User: What is the target, and where does the binder sit?

Reply: It is a nuclear transport factor 2 family protein from Actinomycetes, possibly just one domain. The site is a patch of loops and neighbouring helix and strand, mostly small or nonpolar residues with an acidic edge. All structures and outcomes here are computer predictions, not measurements.

User: The target sequence is: MSLVDSVRDAEVARSTAMAAGDLDALADLLHEDLRYGHASGLWDTKAEYLAKLAGGTLVYPAMTSTETGVLEADGLVLLWVEVDAEVITPAGQRHMHNASLTVWDVQGERPRMVAHQPTVLA

The starting design, an 86-residue minibinder, is: SRHRLQFKGLDPEEMQREIAKLPTDEDRARAQAILKAYLRVRLNQAGVASNEELAKMSPAELAALLEKVVPKEARAAMPVTITLDD

Predicted complex (target, then binder):
Amino acid sequence: MSLVDSVRDAEVARSTAMAAGDLDALADLLHEDLRYGHASGLWDTKAEYLAKLAGGTLVYPAMTSTETGVLEADGLVLLWVEVDAEVITPAGQRHMHNASLTVWDVQGERPRMVAHQPTVLA
Amino acid sequence: SRHRLQFKGLDPEEMQREIAKLPTDEDRARAQAILKAYLRVRLNQAGVASNEELAKMSPAELAALLEKVVPKEARAAMPVTITLDD
């Protein structure tokens, strides 16, 4: 299995873990030095992001990622995706449609996301 | 777009009946996932279980827990919209 294919599998596993609410599985896919960007312009560390999800104020009953680009560069895989998700909050249902760059460290035993930056799509 | 279901309150039995009327297995499954998510958010807010514990429960288990721990008047004041879009 190529490094790019391993990252493709990891992104599927990430969206699956999000939809299942499986934070242990999600944590295994995230680098300890993660910087997770949100469309608002806020940036979370790994711990901040996981705590936000553990708080239960954001639930993702459906999430899909569709690859739009990929680049392997010396120990990293950059995976561009278009994300469609349903988000439930105390305020109700929200549809999320973003183009995201995901950056994956592939130097270890398994891919770990080290950066995420979204742009809102219409 | 496809369907919009609107409810004055969080009433799992009524919501299940309306979801069952959706025309395809895909639409019904999508609506069920959203219903489950609403139940998880509200039960988490009520402090009855962690989000991880709630994620593992069936919609029926979540509905039963909701009825046990959230008063009917409070549930009636929790409007819900389920939207299935393309």
């Amino acid at each position: 299995m190529s490094l790019v294919d391993s990252v493709r599998d990891a992104e599927v596993a990430r969206s699956t873990a999000m939809a299942a609410g499986d934070l242990d599985a999600l944590a295994d896919l995230l680098h300890e030095d993660l910087r997770y960007g949100h469309a608002s312009g806020l940036w979370d560390t790994k711990a901040e992001y996981l705590a936000k999800l553990a708080g239960g104020t954001l639930v993702y009953p459906a999430m899909t990622s569709t690859e739009t680009g990929v680049l392997e560069a010396d120990g990293l895989v950059l995976l561009w995706v278009e994300v469609d998700a349903e988000v439930i909050t105390p305020a109700g249902q929200r549809h999320m449609h973003n183009a995201s760059l995901t950056v994956w460290d592939v130097q270890g035993e398994r891919p770990r996301m080290v950066a995420h930056q979204p742009t809102v799509l219409a | 777009s496809r369907h919009r279901l609107q409810f004055k309150g969080l009433d799992p039995e009524e919501m299940q009946r309306e979801i069952a009327k959706l025309p395809t297995d895909e639409d019904r499954a999508r609506a069920q996932a959203i219903l489950k998510a609403y139940l998880r958010v509200r039960l988490n807010q009520a402090g009855v279980a962690s989000n991880e514990e709630l994620a593992k429960m069936s919609p029926a288990e979540l509905a039963a827990l909701l009825e046990k721990v959230v008063p009917k008047e409070a549930r009636a004041a929790m409007p819900v919209t389920i939207t299935l879009d393309d």

We compare each step with the incumbent, the best design so far. Could Asn44→Ile cost the binder some of its grip?

Reply: Yes, the predicted grip loosens sharply. The binder's Asn44, in helix 2, lies against target Gly56, whereas the variant has no reliable placement. Isoleucine may be too bulky so near the target's backbone.

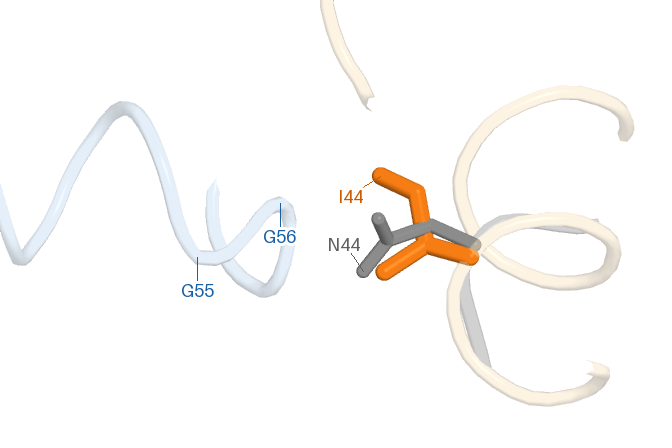
Asn44→Ile overlaid near target Gly55 and Gly56, with the old side chain gray, the new orange and target residues blue. Only one of the repeated predictions is pictured each time, with dashes for its possible hydrogen bonds; the text follows the consensus of the predictions, so the two can differ.

User: Would Ala37→Lys/Ile82→Asp hurt how the binder sticks?

Reply: Yes, it is predicted to hurt badly, leaving no convincing complex. Ala37, in helix 2, nestles among target Val59, Pro61 and Ile88, while Ile82, in strand 2, only grazes target Gln93. A long, charged lysine seems ill suited to that nonpolar spot, but either mutation could be responsible.

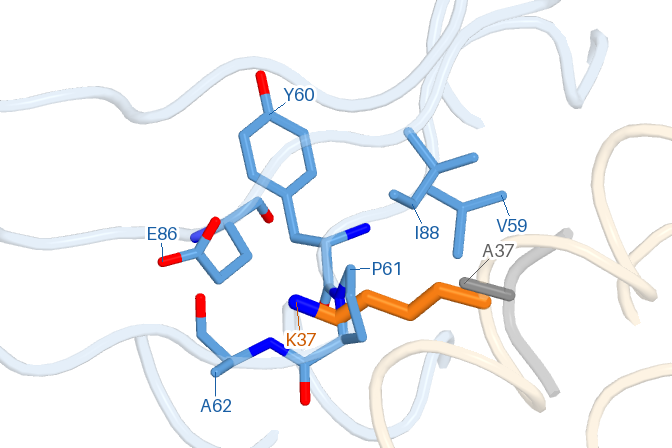
Ala37→Lys overlaid near target Val59, Pro61 and Ile88.

User: Suppose Gln45→Leu were present. Would this be a poorer binder?

Reply: Yes, a far poorer one in the model. Gln45, in helix 2, rests on target Pro90. Leucine might seem a natural partner for proline, yet the variant finds no dependable position, and that contact does not explain why.

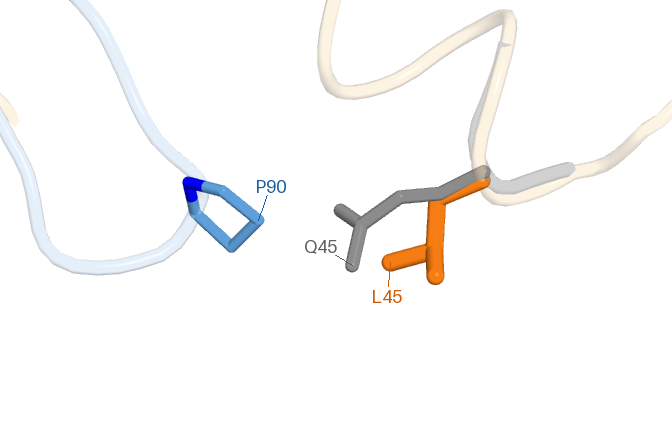
Gln45→Leu overlaid beside target Pro90.

User: True or false: Tyr38→Thr/Glu52→Lys would favor binding.

Reply: False; it is expected to disfavor binding strongly, with no trustworthy placement. Tyr38, in helix 2, covers target Ile88 and Gly92 and hydrogen-bonds to the Gln93 backbone, a reach threonine lacks. Glu52, in helix 3, touches target Leu23 near the like-charged Asp24. Lysine could ease that repulsion, but any benefit is hidden in this pairing.

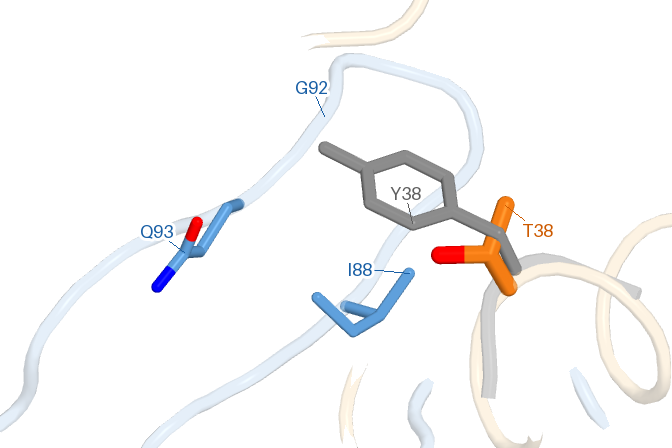
Tyr38→Thr overlaid near target Ile88, Gly92 and Gln93.

User: Could Arg42→Asp weaken the hold?

Reply: No, the modelled hold stays about as before, so the starting design remains the incumbent. Arg42, in helix 2, touches target Pro90 and hydrogen-bonds to its backbone. Aspartate does neither, while binder Arg30 gains a salt bridge with target Glu86. Either Arg42 contributes little or the new bridge compensates.

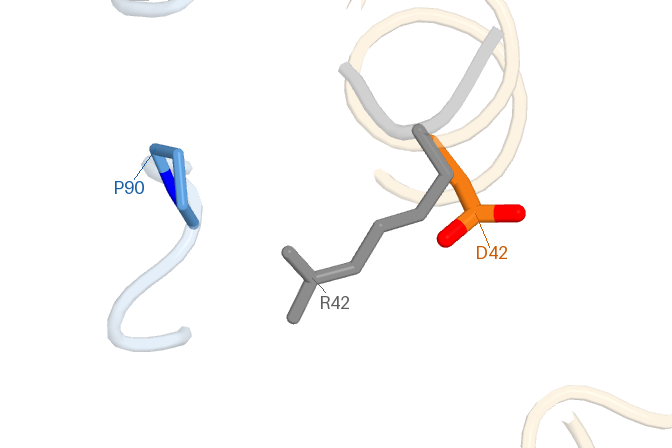
Arg42→Asp beside target Pro90.

User: Would Arg40→Glu/Thr83→Asp hurt binding?

Reply: Yes, it is predicted to hurt severely, and the complex becomes uncertain. Arg40, in helix 2, leans on target Val59, and Thr83, in strand 2, makes a backbone hydrogen bond to target Gln93. Added negative charge may suit this acidic target poorly, though the two effects cannot be separated.

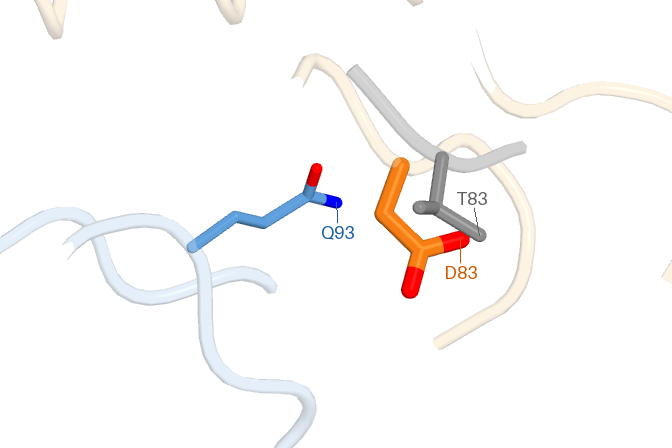
Thr83→Asp overlaid beside target Gln93.

User: With Ile34→Trp, would we have a poorer binder?

Reply: Yes, a much poorer one, by prediction. Ile34, in helix 2, meets target Pro61, but with tryptophan the binder has no clear seat. The large ring probably crowds the helix away from the surface.

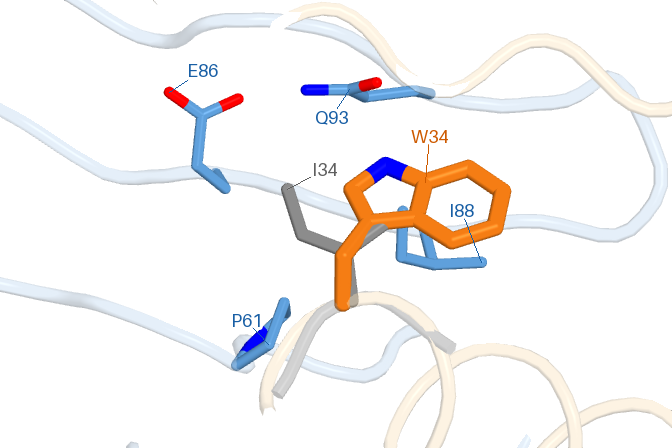
Ile34→Trp overlaid near target Pro61, Glu86, Ile88 and Gln93.

User: True or false: Arg42→Tyr/Val69→Ser would favor binding.

Reply: True, according to the model, and this becomes the incumbent. Tyr42 gives up arginine's contacts with target Pro90, and position 69, in helix 4, has no lasting target contact before or after. Elsewhere, binder Arg30 reaches target Ala62, Ile34 reaches Gln93, and Val41 reaches Thr89. Helix 2 may settle better, but neither mutation alone can take the credit.

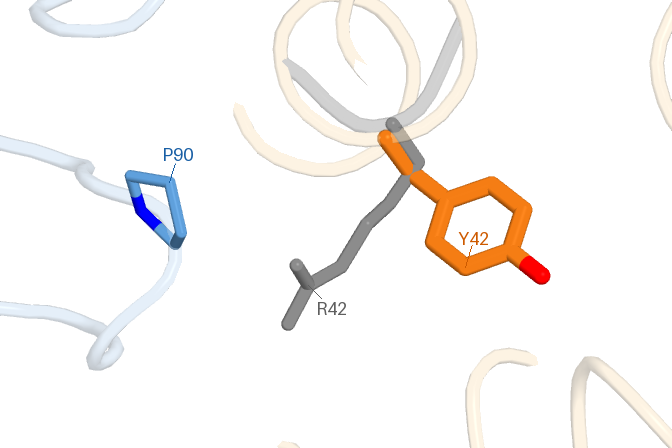
Arg42→Tyr beside target Pro90.

User: Could the binder's Pro59→Ile cost it some grip?

Reply: No, the computed grip tightens, and the mutation joins the incumbent. Neither residue at this helix 4 position steadily touches the target, and binder Arg30 loses target Ala62, so contacts do not explain the gain. An effect on the binder's own fold is possible.

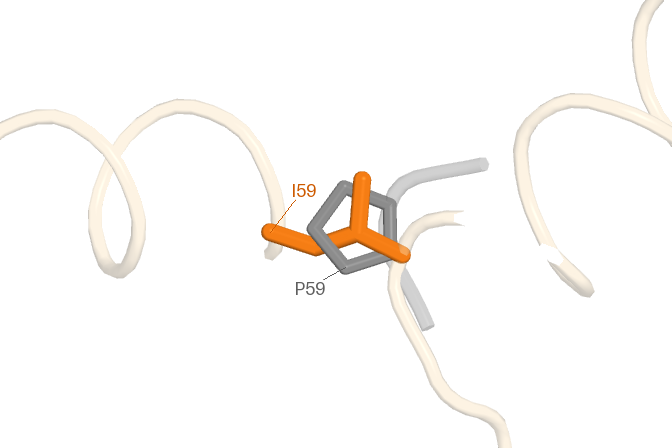
Pro59→Ile in the binder, with no target residue close enough to draw.

User: Would Ala33→Leu/Thr83→Asp hurt how it sticks?

Reply: Yes, the predicted harm is large. Ala33, in helix 2, sits against target Pro61; leucine only brushes it, and binder Ile34 loses it too. Asp83 keeps the backbone bond to target Gln93. In helix 3, Asn51 loses its packing against target Ala54, Ala55 meets Gly21, and Glu52 approaches the like-charged Asp24. Leucine may shift the binder, but Asp83 appears in both of its poorly faring pairs and could be the cause.

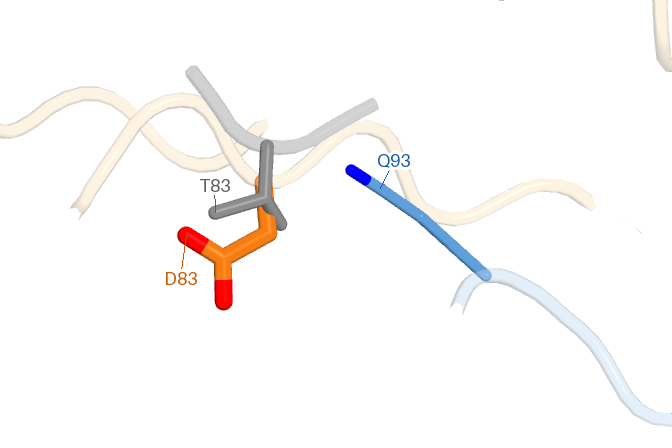
Thr83→Asp beside target Gln93.

User: Suppose we add Asn44→Val. Is the binder poorer?

Reply: No, it is predicted to be better, and Val44 is carried forward. Like asparagine, valine lies on target Gly56. Binder Val41 now also touches target Thr57, although Ile34 loses Pro61. Valine is just one carbon smaller than the isoleucine tried earlier, which suggests a tight size limit, though the surrounding design has also changed.

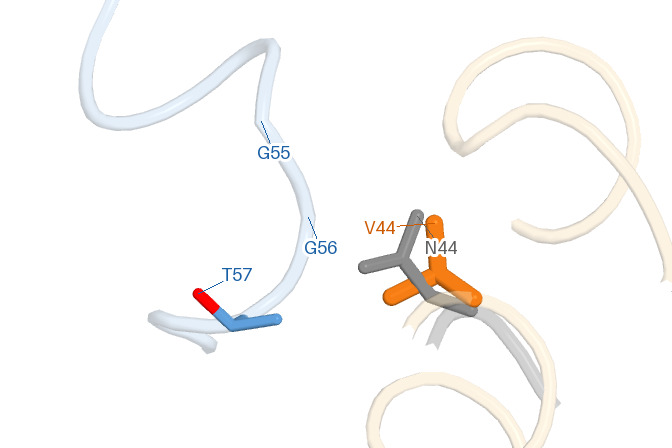
Asn44→Val near target Gly55, Gly56 and Thr57.

User: True or false: Val41→Ile/Ile82→Arg would favor binding.

Reply: False; expected binding falls steeply. Ile41, in helix 2, keeps valine's partners, target Thr57, Val59, Ile88, Thr89 and Pro90, and position 82 still only skims Gln93. However, binder Ala37 loses target Ile88, Arg40 loses Val59, and Asn51 loses its hydrogen bond to the Ala54 backbone. The extra carbon may prop the helix up, though Arg82 cannot be cleared.

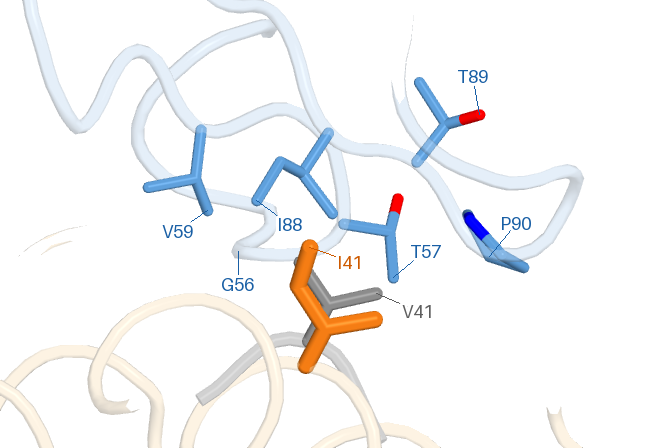
Val41→Ile among target Thr57, Val59, Ile88, Thr89 and Pro90.

User: Could Ala37→Leu loosen the grip?

Reply: Yes, greatly, in the prediction, and no credible arrangement remains. Leucine is nonpolar like alanine's neighbours, target Val59, Pro61 and Ile88, so the likely problem is size. That would also fit the earlier lysine result.

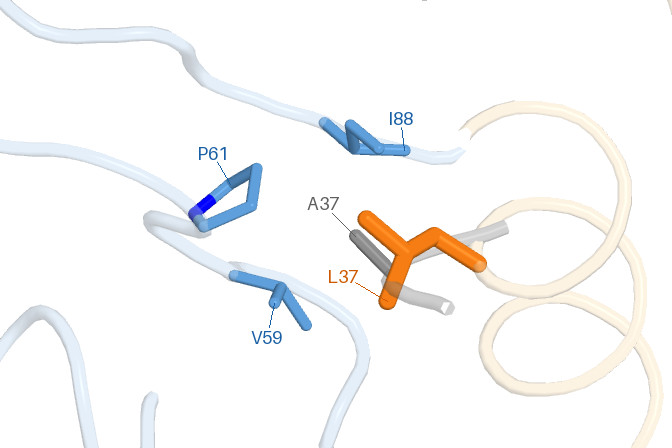
Ala37→Leu near target Val59, Pro61 and Ile88.

User: Would Asn51→Phe hurt binding?

Reply: Yes, it is predicted to hurt a great deal. Asn51, in helix 3, hydrogen-bonds to the backbone of target Leu53 and Ala54 and touches Ala54 and Gly56. Phenylalanine retains the packing and adds target Gly21 and Leu23, but cannot make those bonds, and binder Arg40 loses target Val59. Extra nonpolar contact apparently does not replace the polar anchor.

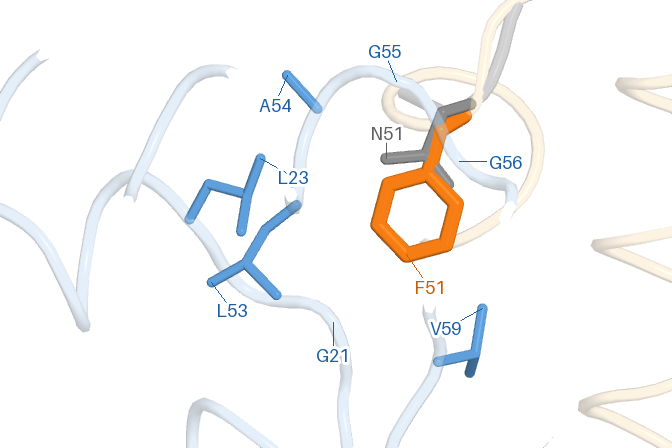
Asn51→Phe near target Gly21, Leu23, Leu53, Ala54 and Gly56.

User: Suppose Gln45→Leu were made in the current incumbent. Would it be a poorer binder?

Reply: Yes, the model again makes it far poorer. Glutamine still rests on target Pro90, and leucine again leaves the placement unresolved. The repeat suggests that glutamine's polar tip or unbranched shape matters here.

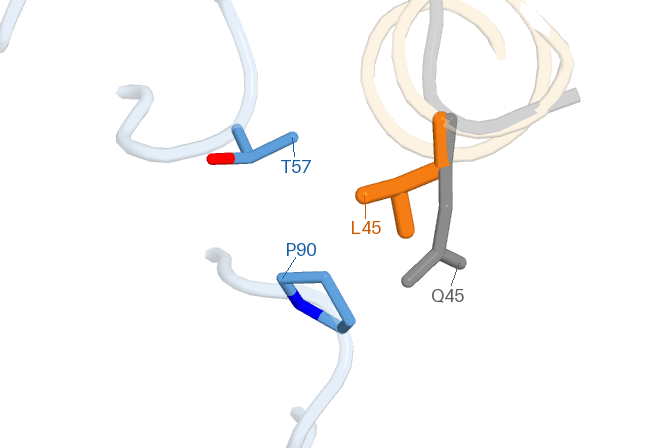
Gln45→Leu overlaid near target Thr57 and Pro90.

User: True or false: Val41→Ala would favor binding.

Reply: False; it should strongly disfavor binding, as modelled. The binder adopts another pose, with Ala41 against target Leu78, Trp80 and Leu101 and a backbone hydrogen bond to Trp80. Alanine probably leaves too much empty space where valine bridges target Val59, Ile88 and Pro90.

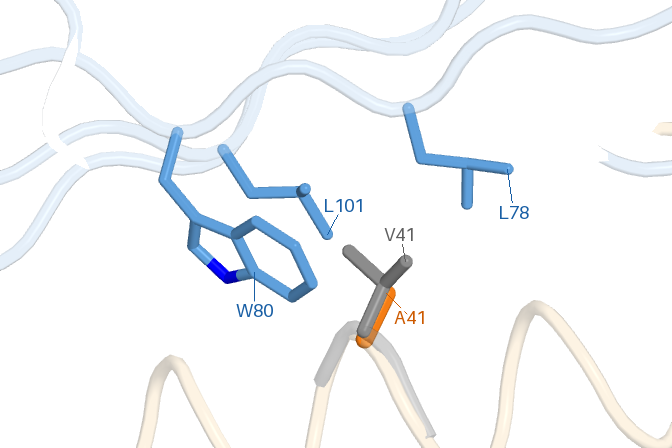
Val41→Ala, with the two binders superimposed, near target Leu78, Trp80 and Leu101.

User: Could Arg40→Trp cost some grip?

Reply: Yes, the predicted grip loosens, though less drastically than in the last step. Arg40 lies on target Val59, whereas Trp40 meets target Leu71, Leu78, Trp80 and Leu101 in a different pose. The aromatic ring may prefer that greasy patch, without giving a better complex.

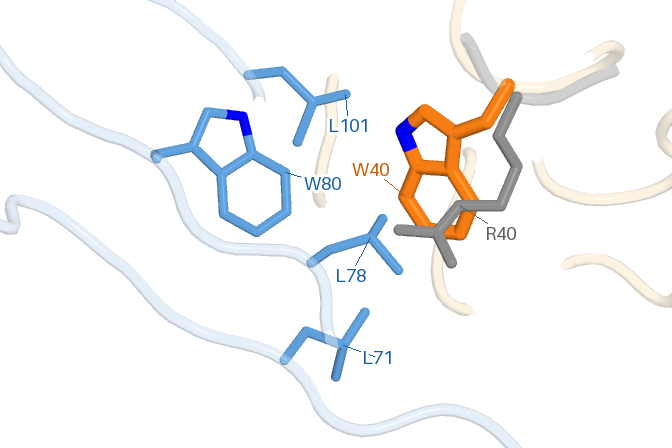
Arg40→Trp, with the two binders superimposed, near target Leu71, Leu78, Trp80 and Leu101.

User: Would Asn51→Leu/Ala55→Gly hurt how it sticks?

Reply: Yes, heavy harm is predicted, with no settled position on the target. Leucine, like phenylalanine, lacks asparagine's amide for bonding to the backbone of target Leu53 and Ala54. Ala55 only grazes target Ala20 and Gly21, but glycine could destabilize helix 3, so both mutations may contribute.

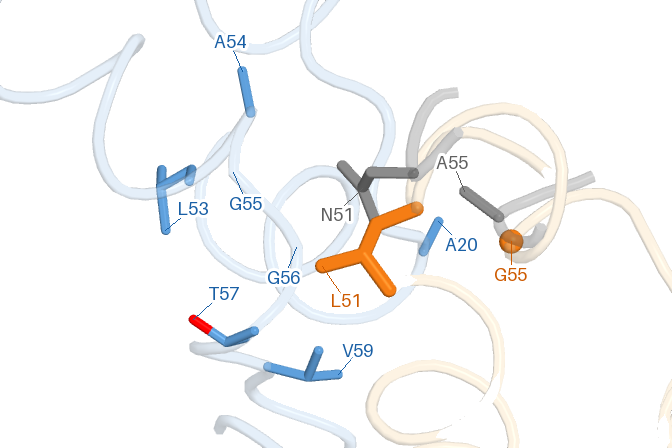
Asn51→Leu/Ala55→Gly overlaid near target Ala20, Leu53, Ala54 and Gly56.

User: If Val41→Phe were present, would the binder be poorer?

Reply: Yes, far poorer by computation, and it cannot be placed with confidence. The ring probably overfills valine's space among target Thr57, Val59, Ile88, Thr89 and Pro90. Together with the alanine result, this points to a narrow size preference.

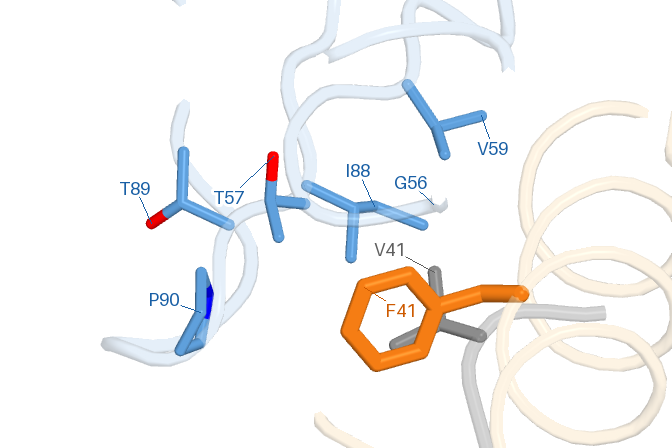
Val41→Phe near target Thr57, Val59, Ile88, Thr89 and Pro90.

User: Which design is best overall?

Reply: The one carrying Arg42→Tyr/Asn44→Val/Pro59→Ile/Val69→Ser. Its modelled interface is confident, and its predicted binding is far better than the starting design's. Only Val44 among the new residues steadily touches the target.

The final sequence is: SRHRLQFKGLDPEEMQREIAKLPTDEDRARAQAILKAYLRVYLVQAGVASNEELAKMSIAELAALLEKSVPKEARAAMPVTITLDD

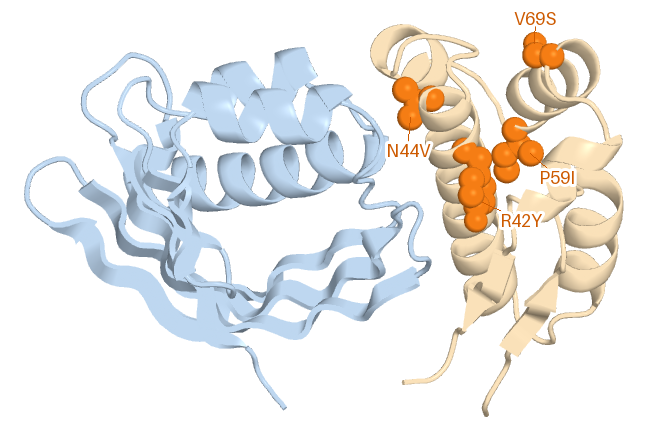
The whole final complex, with the target pale blue, the binder pale orange and side chains that differ from the start as orange spheres.

User: What does this target want from a binder?

Reply: The predictions favor a helix that fits closely using small side chains. Binder position 37 wants alanine against target Val59, Pro61 and Ile88, position 41 wants valine between the Thr57 and Pro90 loops, and position 44 suits valine over Gly56.

Around that core, they favor Asn51 bonding to the target's Leu53 and Ala54 backbone, Gln45 on Pro90, Arg40 on Val59, and Ile34, which ends up beside Glu86. The final model also has Ala33 on target Pro61, Tyr38 on Ile88 and Gly92, hydrogen bonds from Tyr38 and Thr83 to Gln93, and salt bridges from Arg30 to Asp84 and Glu86, though none of those binder positions is tested alone. Position 42 looks tolerant, and changes away from the interface can help.

The predictions argue against added bulk at 34, 37 and 41, shrinking Val41, isoleucine at 44, tryptophan at 40, and nonpolar replacements for the amides at 45 and 51.